Designing an antibody Fv against a Sulfobacillus nucleotidyltransferase domain

The target was a polymerase nucleotidyl transferase domain-containing protein from Sulfobacillus, possibly one domain of a longer chain. Proteins of this family transfer nucleotides onto acceptor molecules. The structures and outcomes below all came from computer prediction, and no experiment has tested them.

Target sequence: MRINRDALVDICRRYHVRELAVFGSVLRDDFGPASDVDVLVDLAPTTPIKSLLDRAQLVVELESVFGRTVDLADKQRLYPLLAPEILATREVIYAATE

The binder was an antibody Fv, a heavy and a light variable domain. Residues were counted straight along each chain, not by an antibody numbering scheme.

Starting design: VH: EVQLQESGPGLVQPSQSLSITCTVSGFELEDIHPHWVRQSPGKGLEWLGVIIDEDSTRYNAAFISRLSISKDNSKSQVFFKMNSLQTNDTAIYFCVRPGDSDNKSEYWGQGTLVTVSA VL: DVLMTQTPLSLPVSLGDQASISCRSSQTLRPYYSKHPVEWYLQKPGQSPKLLIYKDGPDFSGVPDRFSGSGSGTDFTLKISRVEAADLGVYYCFQFVRTRITFGGGTKLEIK

The two are predicted to dock like this:
Amino acid sequence: MRINRDALVDICRRYHVRELAVFGSVLRDDFGPASDVDVLVDLAPTTPIKSLLDRAQLVVELESVFGRTVDLADKQRLYPLLAPEILATREVIYAATE
Amino acid sequence: EVQLQESGPGLVQPSQSLSITCTVSGFELEDIHPHWVRQSPGKGLEWLGVIIDEDSTRYNAAFISRLSISKDNSKSQVFFKMNSLQTNDTAIYFCVRPGDSDNKSEYWGQGTLVTVSA
Amino acid sequence: DVLMTQTPLSLPVSLGDQASISCRSSQTLRPYYSKHPVEWYLQKPGQSPKLLIYKDGPDFSGVPDRFSGSGSGTDFTLKISRVEAADLGVYYCFQFVRTRITFGGGTKLEIK
């Protein structure tokens, strides 16, 4: 999967993303042209993302970068039973430098 | 100070097109993008769509065949157009700014009433 | 699309009562999430809807103790422990799943 890294970095900086990773089917052999991309974000406390409508805006921008539907998960809100597997299998594609 | 002002035609006949302009101030359309929502007596609140830029527009699937959203960043305006209006499209139409990093809540315009009547 | 069904449509109360408003989705909203998959709006007469801030929401600053949100999967509830006149109006639940943004049909909280 090819993405515009400059666009991704711009989005991550504007939304105060500390880490952005992909997980799920995008990392498996059954990922196809119509498959959703599962994206995990770790948002800094200073993020402008406060409401679900704000999250919808971030998703629309990420879909422009990935060229397909994005299912956005928030690292801080993960269901505890699923978090270890998601975190262990994710591929980080952006990390803020601090 | 954030403001959003919707301006629409008021009364529209069935089968005609609706055009609404949302004029914004207090933020840049390049950075924060208003969403369109309507409120009708029969259906309550319905999300309609949003534009980020020419290539990043999203519409409610129920409206995608007849809805077009565009903007002019330099004029601080977002344009909403919907074709083939019917009487059940009678509603108050809002443009809504999402919240931002200044800990400000999302902000709704006052809305503009559009009545579709023969 | 995700259908959001609110009950009741009208909830008559006396001031000081506890109120409970239910929102049910036609599918599991965020299988990865343990909380905050649904937000609530209050629309007072003659006003635009406003995002309701409550203690289990994303931003608690200035939120009255009287409001609490709960739920998971398909069932979500907003509770008001002691209704005041300022709480009257129409409550809408709101969800976002894979860019499918939908509101519930509304619950009118009104005086008996």

In its modelled pose, the heavy chain lay along target helix residues Asp54 to Ser64. Heavy His35 packed on target Leu53, heavy Val50 and Ile52 on Val60, and heavy Arg58 formed a salt bridge with Glu63. The light chain covered the neighboring surface. Light Phe94 and Phe96 met greasy helix residues, light Glu39 bonded to the backbone of Leu52, and light Arg98 paired with the acidic Asp36 and Asp71.

In each round, one or more swaps were made in the parent sequence, the best design so far. Try guessing each outcome before reading on.

Round 1. The swaps were heavy H33E and light R30F. Heavy His33 had packed on target Gln57, while light Arg30 had no lasting target contact. The pair was favored by the calculation, and both swaps entered the parent sequence. Heavy Glu33 now hydrogen-bonded to Gln57, despite sitting near the like-charged Glu61, and light Phe30 packed on Ala73. Swapping a charged side chain for a greasy one probably suited that alanine, but the two effects were not separated.

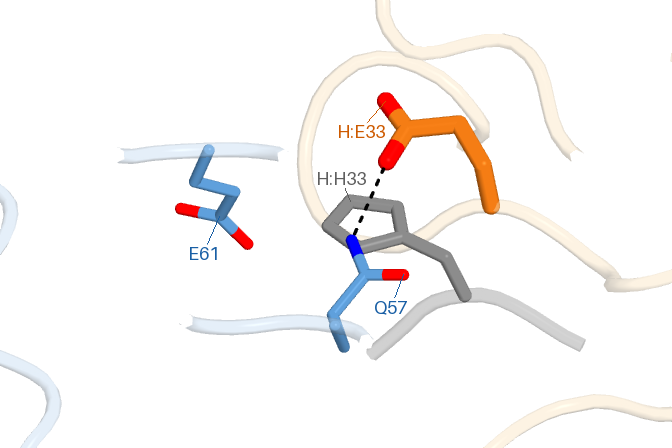
Heavy H33E in close-up, with the old side chain gray, the new one orange, and target Gln57 and Glu61 blue. Each close-up shows one of several predicted models, with close polar atoms joined by dashes; only those that persist from model to model count as bonds in the text.

Round 2. Three swaps were combined: heavy E106D, light Y33P and light R98K. Heavy Glu106 had only grazed target Ser51 and Leu53. Light Tyr33 had bonded to Arg55 and the backbone of Asp74 and packed on Ala73 and Arg77, while light Arg98 had bridged to Asp71. The set was strongly disfavored by the calculation, with no reliable placement from which to read new contacts. Proline's side chain cannot hydrogen-bond as tyrosine's does, which may have contributed.

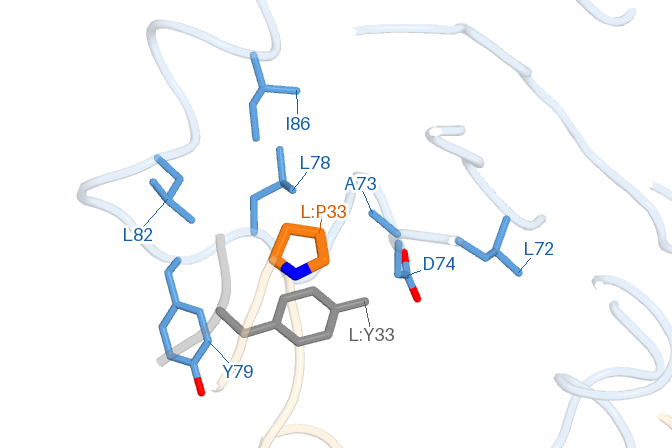
Light Y33P, with target residues including Ala73, Asp74 and Tyr79.

Round 3. Heavy I52L was paired with heavy S101A. Ile52 had packed on target Val60, and Ser101 on Pro48. The calculation disfavored the pair. Leu52 still packed on Val60 and also reached Glu61, whereas Ala101 made only slight contact with Pro48 and Arg14. Light Tyr32 lost its backbone bond with Tyr79, yet light Arg98 gained a bridge to Asp36. With contacts both won and lost, the cause stayed unclear.

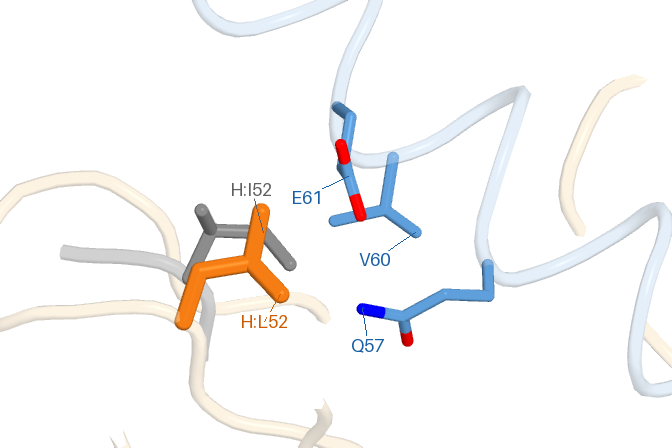
Heavy I52L beside target Gln57, Val60 and Glu61.

Round 4. The swaps were heavy P98I, light E39A and light Y54L. Pro98 had packed on target Leu53 and Gln57, and Tyr54 on Lys50 and Ser51. Glu39 had packed on Ser51 and Leu52, its side chain bonding to the backbone of Leu52. This trio was strongly disfavored by the calculation, and the model gave no trustworthy new pose. Alanine cannot replace glutamate's side-chain hydrogen bond, a plausible part of the loss.

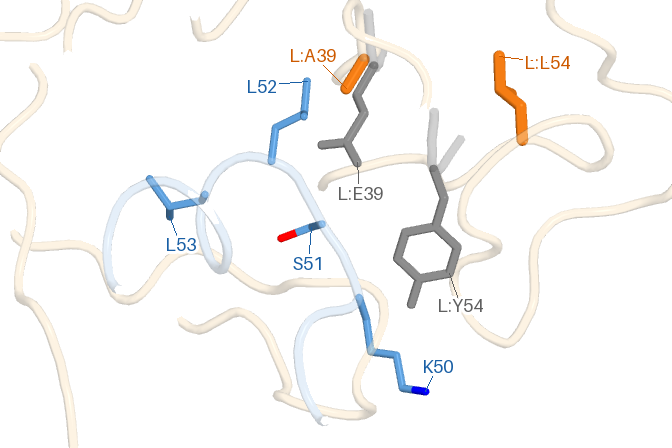
Light E39A and Y54L, laid onto the earlier design's pose, near target Lys50, Ser51, Leu52 and Leu53.

Round 5. Heavy I52V came with light P31N. Ile52 had packed on target Val60; light Pro31 had merely brushed Leu82. Strongly disfavored by the calculation, the pair was dropped. Even so, Val52 kept Val60 and added Glu61, while Asn31 had no lasting contact. Elsewhere, heavy Pro98 lost Leu53 and light Tyr33 lost its bond to Arg55. These changes did not clearly explain so large a drop.

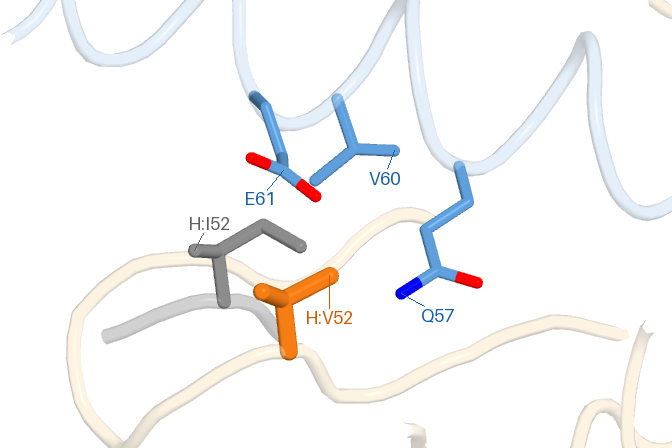
Heavy I52V, with target Gln57, Val60 and Glu61.

Round 6. Heavy I52S was joined by heavy P98D. In the parent sequence, Ile52 packed on target Val60, and Pro98 on Leu53 and Gln57. The calculation strongly disfavored the double swap and could not settle the complex in a dependable position. Serine is small and polar, so it probably gave up greasy packing against Val60.

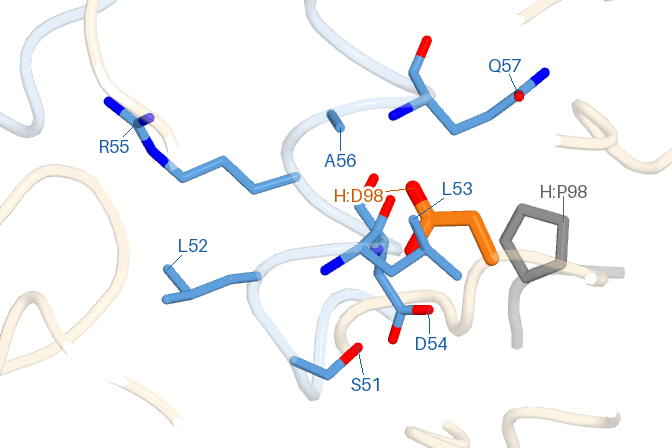
Heavy P98D, laid onto the earlier design's pose, near target residues including Leu53, Asp54 and Gln57.

Round 7. Here heavy E33T was combined with light I101W. Glu33 had bonded to target Gln57 near Glu61, and light Ile101 had lightly touched Ala56. The outcome was disfavored by the calculation. Trp101 packed on Ala56 and Val60, but Thr33 scarcely met Gln57, and light Pro37 lost Leu52 and Arg77. Threonine is shorter than glutamate, which may be why the Gln57 bond disappeared.

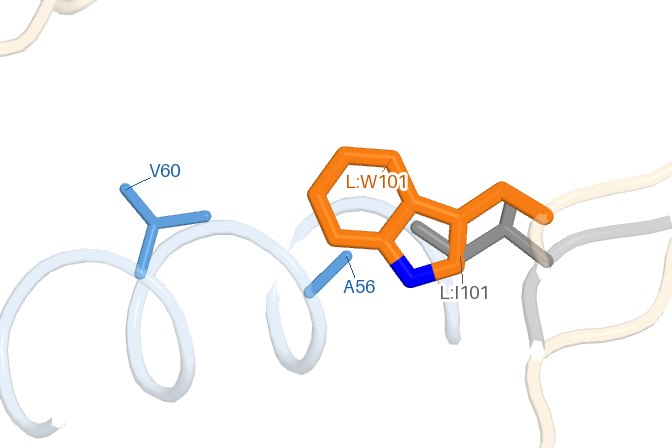
Light I101W against target Ala56 and Val60.

Round 8. Heavy G99R and light Y32G were tried together. The backbone of heavy Gly99 had hydrogen-bonded to target Asp54. Light Tyr32 had packed on Phe23 and Ile86 and shared a backbone bond with Tyr79. Once more the result was strongly disfavored by the calculation, without a firm pose. Glycine has no side chain with which to replace Tyr32's packing, a likely contributor.

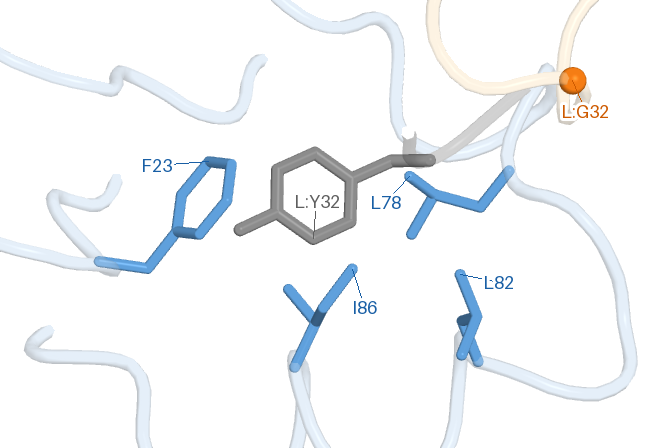
Light Y32G, laid onto the earlier design's pose, near target Phe23, Leu78, Leu82 and Ile86.

Round 9. The swaps were heavy G99I, heavy S101F and light R98G. They altered the residue whose backbone bonded to target Asp54, the serine packed on Pro48, and the arginine bridged to Asp71. Together they were strongly disfavored by the calculation, and no new contacts could be trusted. Light R98G removed a positive charge facing an aspartate, which probably hurt.

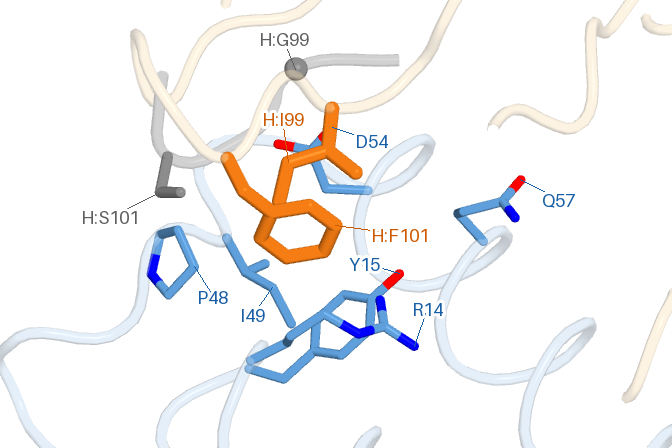
Heavy G99I and S101F, with target residues including Pro48, Asp54 and Gln57.

Round 10. This set held heavy R58F, light P37L and light I101F. Heavy Arg58 had bridged to target Glu63, light Pro37 had packed on Leu52 and Arg77, and light Ile101 had just reached Ala56. The calculation strongly disfavored it, leaving the new arrangement unresolved. Phenylalanine has no charge to pair with Glu63, a reasonable partial explanation.

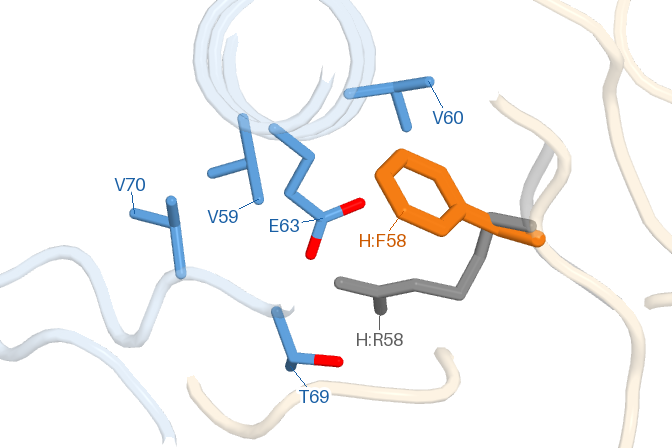
Heavy R58F, laid onto the earlier design's pose, near target residues including Val60 and Glu63.

Round 11. Light Y33W was tried with light T99S. Tyr33 had bonded to target Arg55 and the Asp74 backbone, and Thr99 had packed on Thr69. This pair, too, was disfavored by the calculation. Trp33 packed widely, on Phe23, Asp38, Asp71, Ala73 and Leu78, and Ser99 bonded to Glu63. However, Tyr33's two hydrogen bonds were gone. Tryptophan lacks tyrosine's hydroxyl, so added bulk may not have made up for lost polarity.

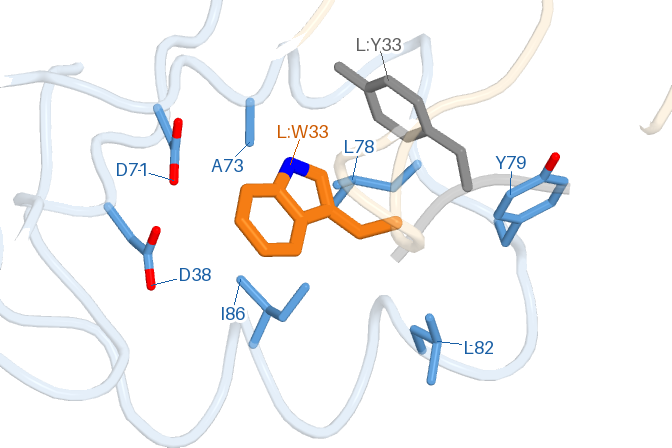
Light Y33W, with target residues including Asp38, Asp71, Ala73 and Tyr79.

Round 12. Heavy S56N, heavy R58V and light R98K were combined. Ser56 had packed on target Ser64, Arg58 had bridged to Glu63, and light Arg98 to Asp71. The calculation disfavored the set. Asn56 both packed on and bonded to Ser64, Val58 packed on Val60, and Lys98 bridged to Asp36 instead of Asp71. Uncharged valine could not keep the Glu63 bridge, perhaps outweighing the gain at Ser64.

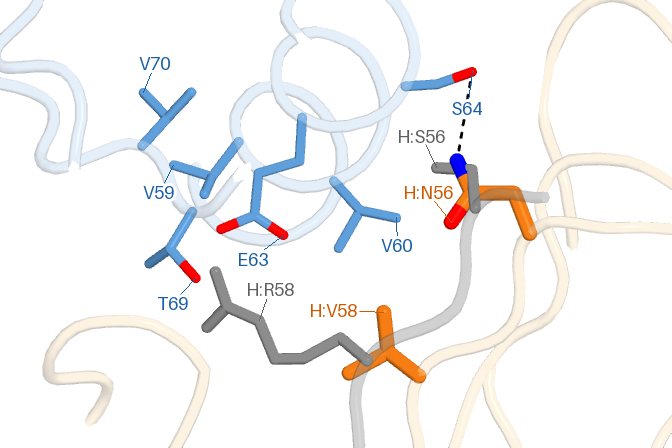
Heavy R58V and S56N near target residues including Val60, Glu63 and Ser64.

Round 13. Three heavy-chain swaps were made: D31L, D53E and G99P. Asp31 had lain at the edge of target Arg14 and Glu61, Asp53 had skimmed Ser64, and Gly99's backbone had bonded to Asp54. They were strongly disfavored by the calculation, with no secure contacts to report. Proline is bulkier and more rigid than glycine, which may have disturbed the stretch beside Asp54.

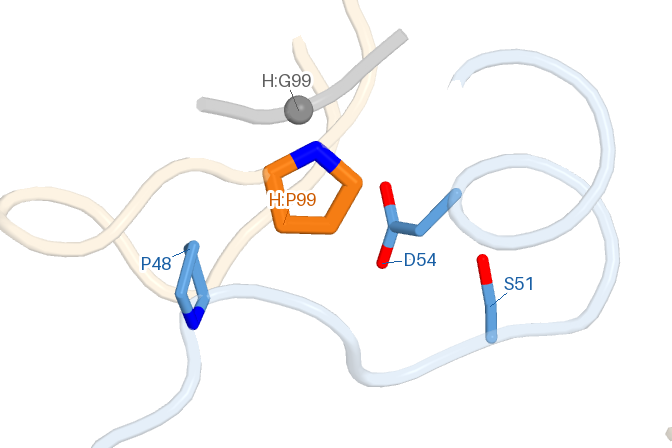
Heavy G99P beside target Pro48, Ser51 and Asp54.

Round 14. The swaps were heavy D31G, heavy S56G and light T99N. Asp31 had only light contact with target Arg14 and Glu61; Ser56 had packed on Ser64, and light Thr99 on Thr69. The trio was strongly disfavored by the calculation, and its pose remained uncertain. Glycine at 56 left no side chain to pack on Ser64, one possible reason.

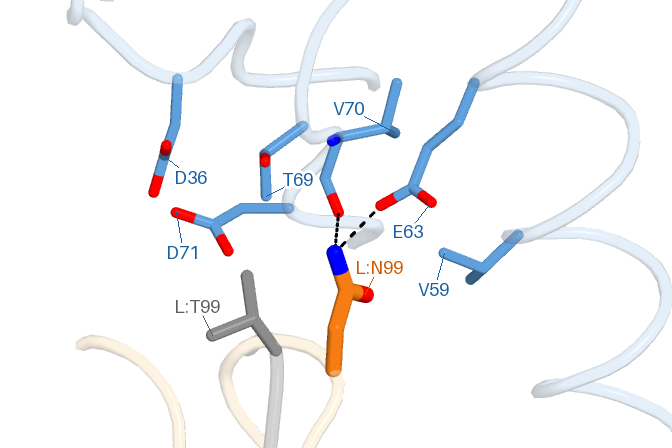
Light T99N, with target residues including Glu63, Thr69 and Val70.

Round 15. Light Y33F, F96Y and T99V were introduced together. Tyr33 had bonded to target Arg55 and the Asp74 backbone, Phe96 had packed on Arg55, Ala56 and Val59, and Thr99 on Thr69. All three changes were gentle in size, yet the set was strongly disfavored by the calculation and lacked a reliable pose. Y33F removed the hydroxyl, and probably the side-chain hydrogen bonds with it.

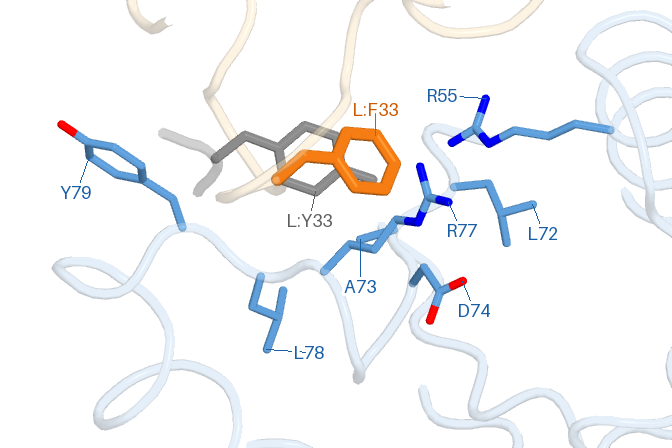
Light Y33F near target residues including Arg55, Ala73, Asp74 and Arg77.

Round 16. Heavy S56N returned, now with light Y32R and light F96R. Ser56 had packed on target Ser64, Tyr32 on Phe23 and Ile86, and Phe96 on Arg55, Ala56 and Val59. The calculation strongly disfavored the combination, and the new contacts could not be determined. Arginine at 96 would have brought a second positive charge toward Arg55, a likely source of repulsion.

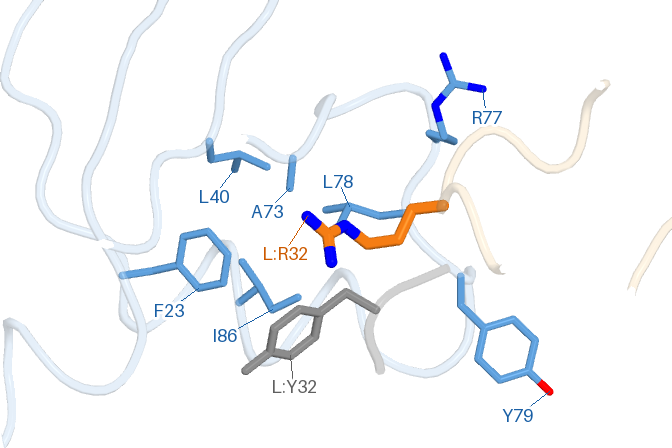
Light Y32R, laid onto the earlier design's pose, near target residues including Phe23, Tyr79 and Ile86.

Round 17. Heavy K104R was paired with light F96L. Lys104 had no lasting target contact, whereas Phe96 had packed on target Arg55, Ala56 and Val59. Again the outcome was strongly disfavored by the calculation, without a dependable pose. Leucine is greasy but not aromatic, so it may have filled Phe96's place poorly. K104R was a mild change at a quiet position, though its share was not tested alone.

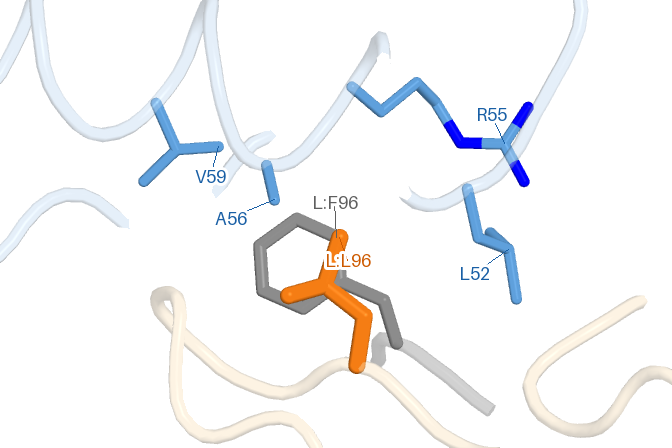
Light F96L, with target Leu52, Arg55, Ala56 and Val59.

Round 18. Light Y32R was tried again, this time with light S34T and light P37V. Tyr32 had packed on target Phe23 and Ile86, Ser34 on Tyr79, and Pro37 on Leu52 and Arg77. The trio was strongly favored by the calculation, and all three swaps were carried forward. Arg32 bridged to Asp36, Asp38 and Asp71, while Thr34 packed on Ala73, Arg77 and Leu78, its backbone bonding to Tyr79. Val37 touched its old partners only lightly. Light Tyr33 exchanged its bond to Arg55 for one to Asp38. Positive charge among three aspartates is the likeliest help, though the swaps were not separated.

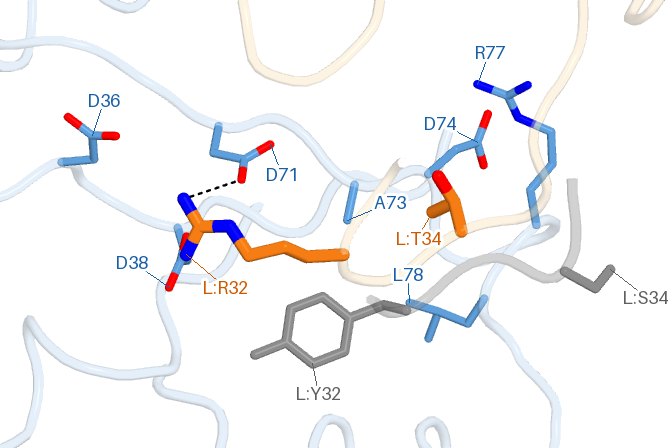
Light Y32R and S34T, with the old binder laid onto the new pose, near target residues including Asp36, Asp38, Asp71 and Ala73.

This last parent sequence was the best design overall, strongly favored over the start. It carried heavy H33E and light R30F, Y32R, S34T and P37V.

Final design: VH: EVQLQESGPGLVQPSQSLSITCTVSGFELEDIEPHWVRQSPGKGLEWLGVIIDEDSTRYNAAFISRLSISKDNSKSQVFFKMNSLQTNDTAIYFCVRPGDSDNKSEYWGQGTLVTVSA VL: DVLMTQTPLSLPVSLGDQASISCRSSQTLFPRYTKHVVEWYLQKPGQSPKLLIYKDGPDFSGVPDRFSGSGSGTDFTLKISRVEAADLGVYYCFQFVRTRITFGGGTKLEIK

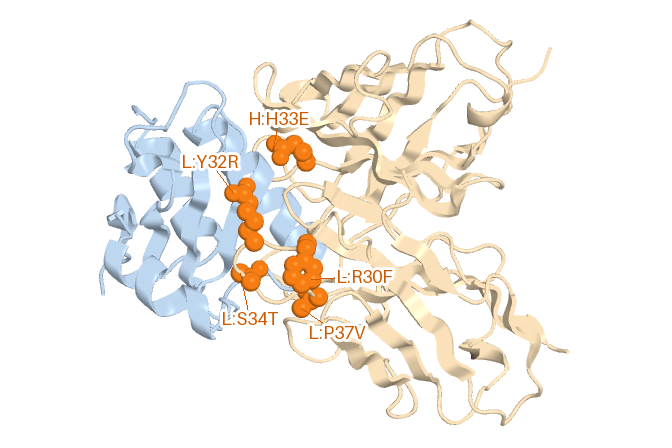
The whole final complex, target pale blue and binder pale orange, with side chains that differ from the start as orange spheres.

What this target wanted from a binder, according to the predictions, was a greasy center with well-placed charges around it. Most swaps were tested in company, so these lessons are tentative.

On the heavy chain, the predictions favored isoleucine at 52, against target Val60; leucine, valine and serine all appeared in disfavored sets. Position 58 called for a positive charge facing Glu63, and position 33 for a polar side chain able to reach Gln57, with glutamate the best tried. Glycine at 99 was best left alone, since arginine, isoleucine and proline all came with large losses. Serine at 56 was also safest: even asparagine, which gained a bond to Ser64 in one round, never appeared in a favored set.

On the light chain, phenylalanine at 96 suited the patch of Arg55, Ala56 and Val59, and tyrosine, arginine and leucine all accompanied large losses. Position 33 favored tyrosine, which offers both an aromatic ring and a hydroxyl. Glutamate at 39 served the Leu52 backbone, though its only test was shared.

The acidic group of Asp36, Asp38 and Asp71 favored arginine. At light 32 it succeeded beside S34T and P37V but failed beside F96R and S56N, so its surroundings mattered. At light 98, glycine and lysine came only in disfavored sets, although Arg98 had no listed contact in the final model.

The predictions therefore advised against removing charges that face opposite charges, adding side chains at heavy 99, and trading away light Phe96 or Tyr33. They also showed that extra contacts alone did not guarantee a better predicted design.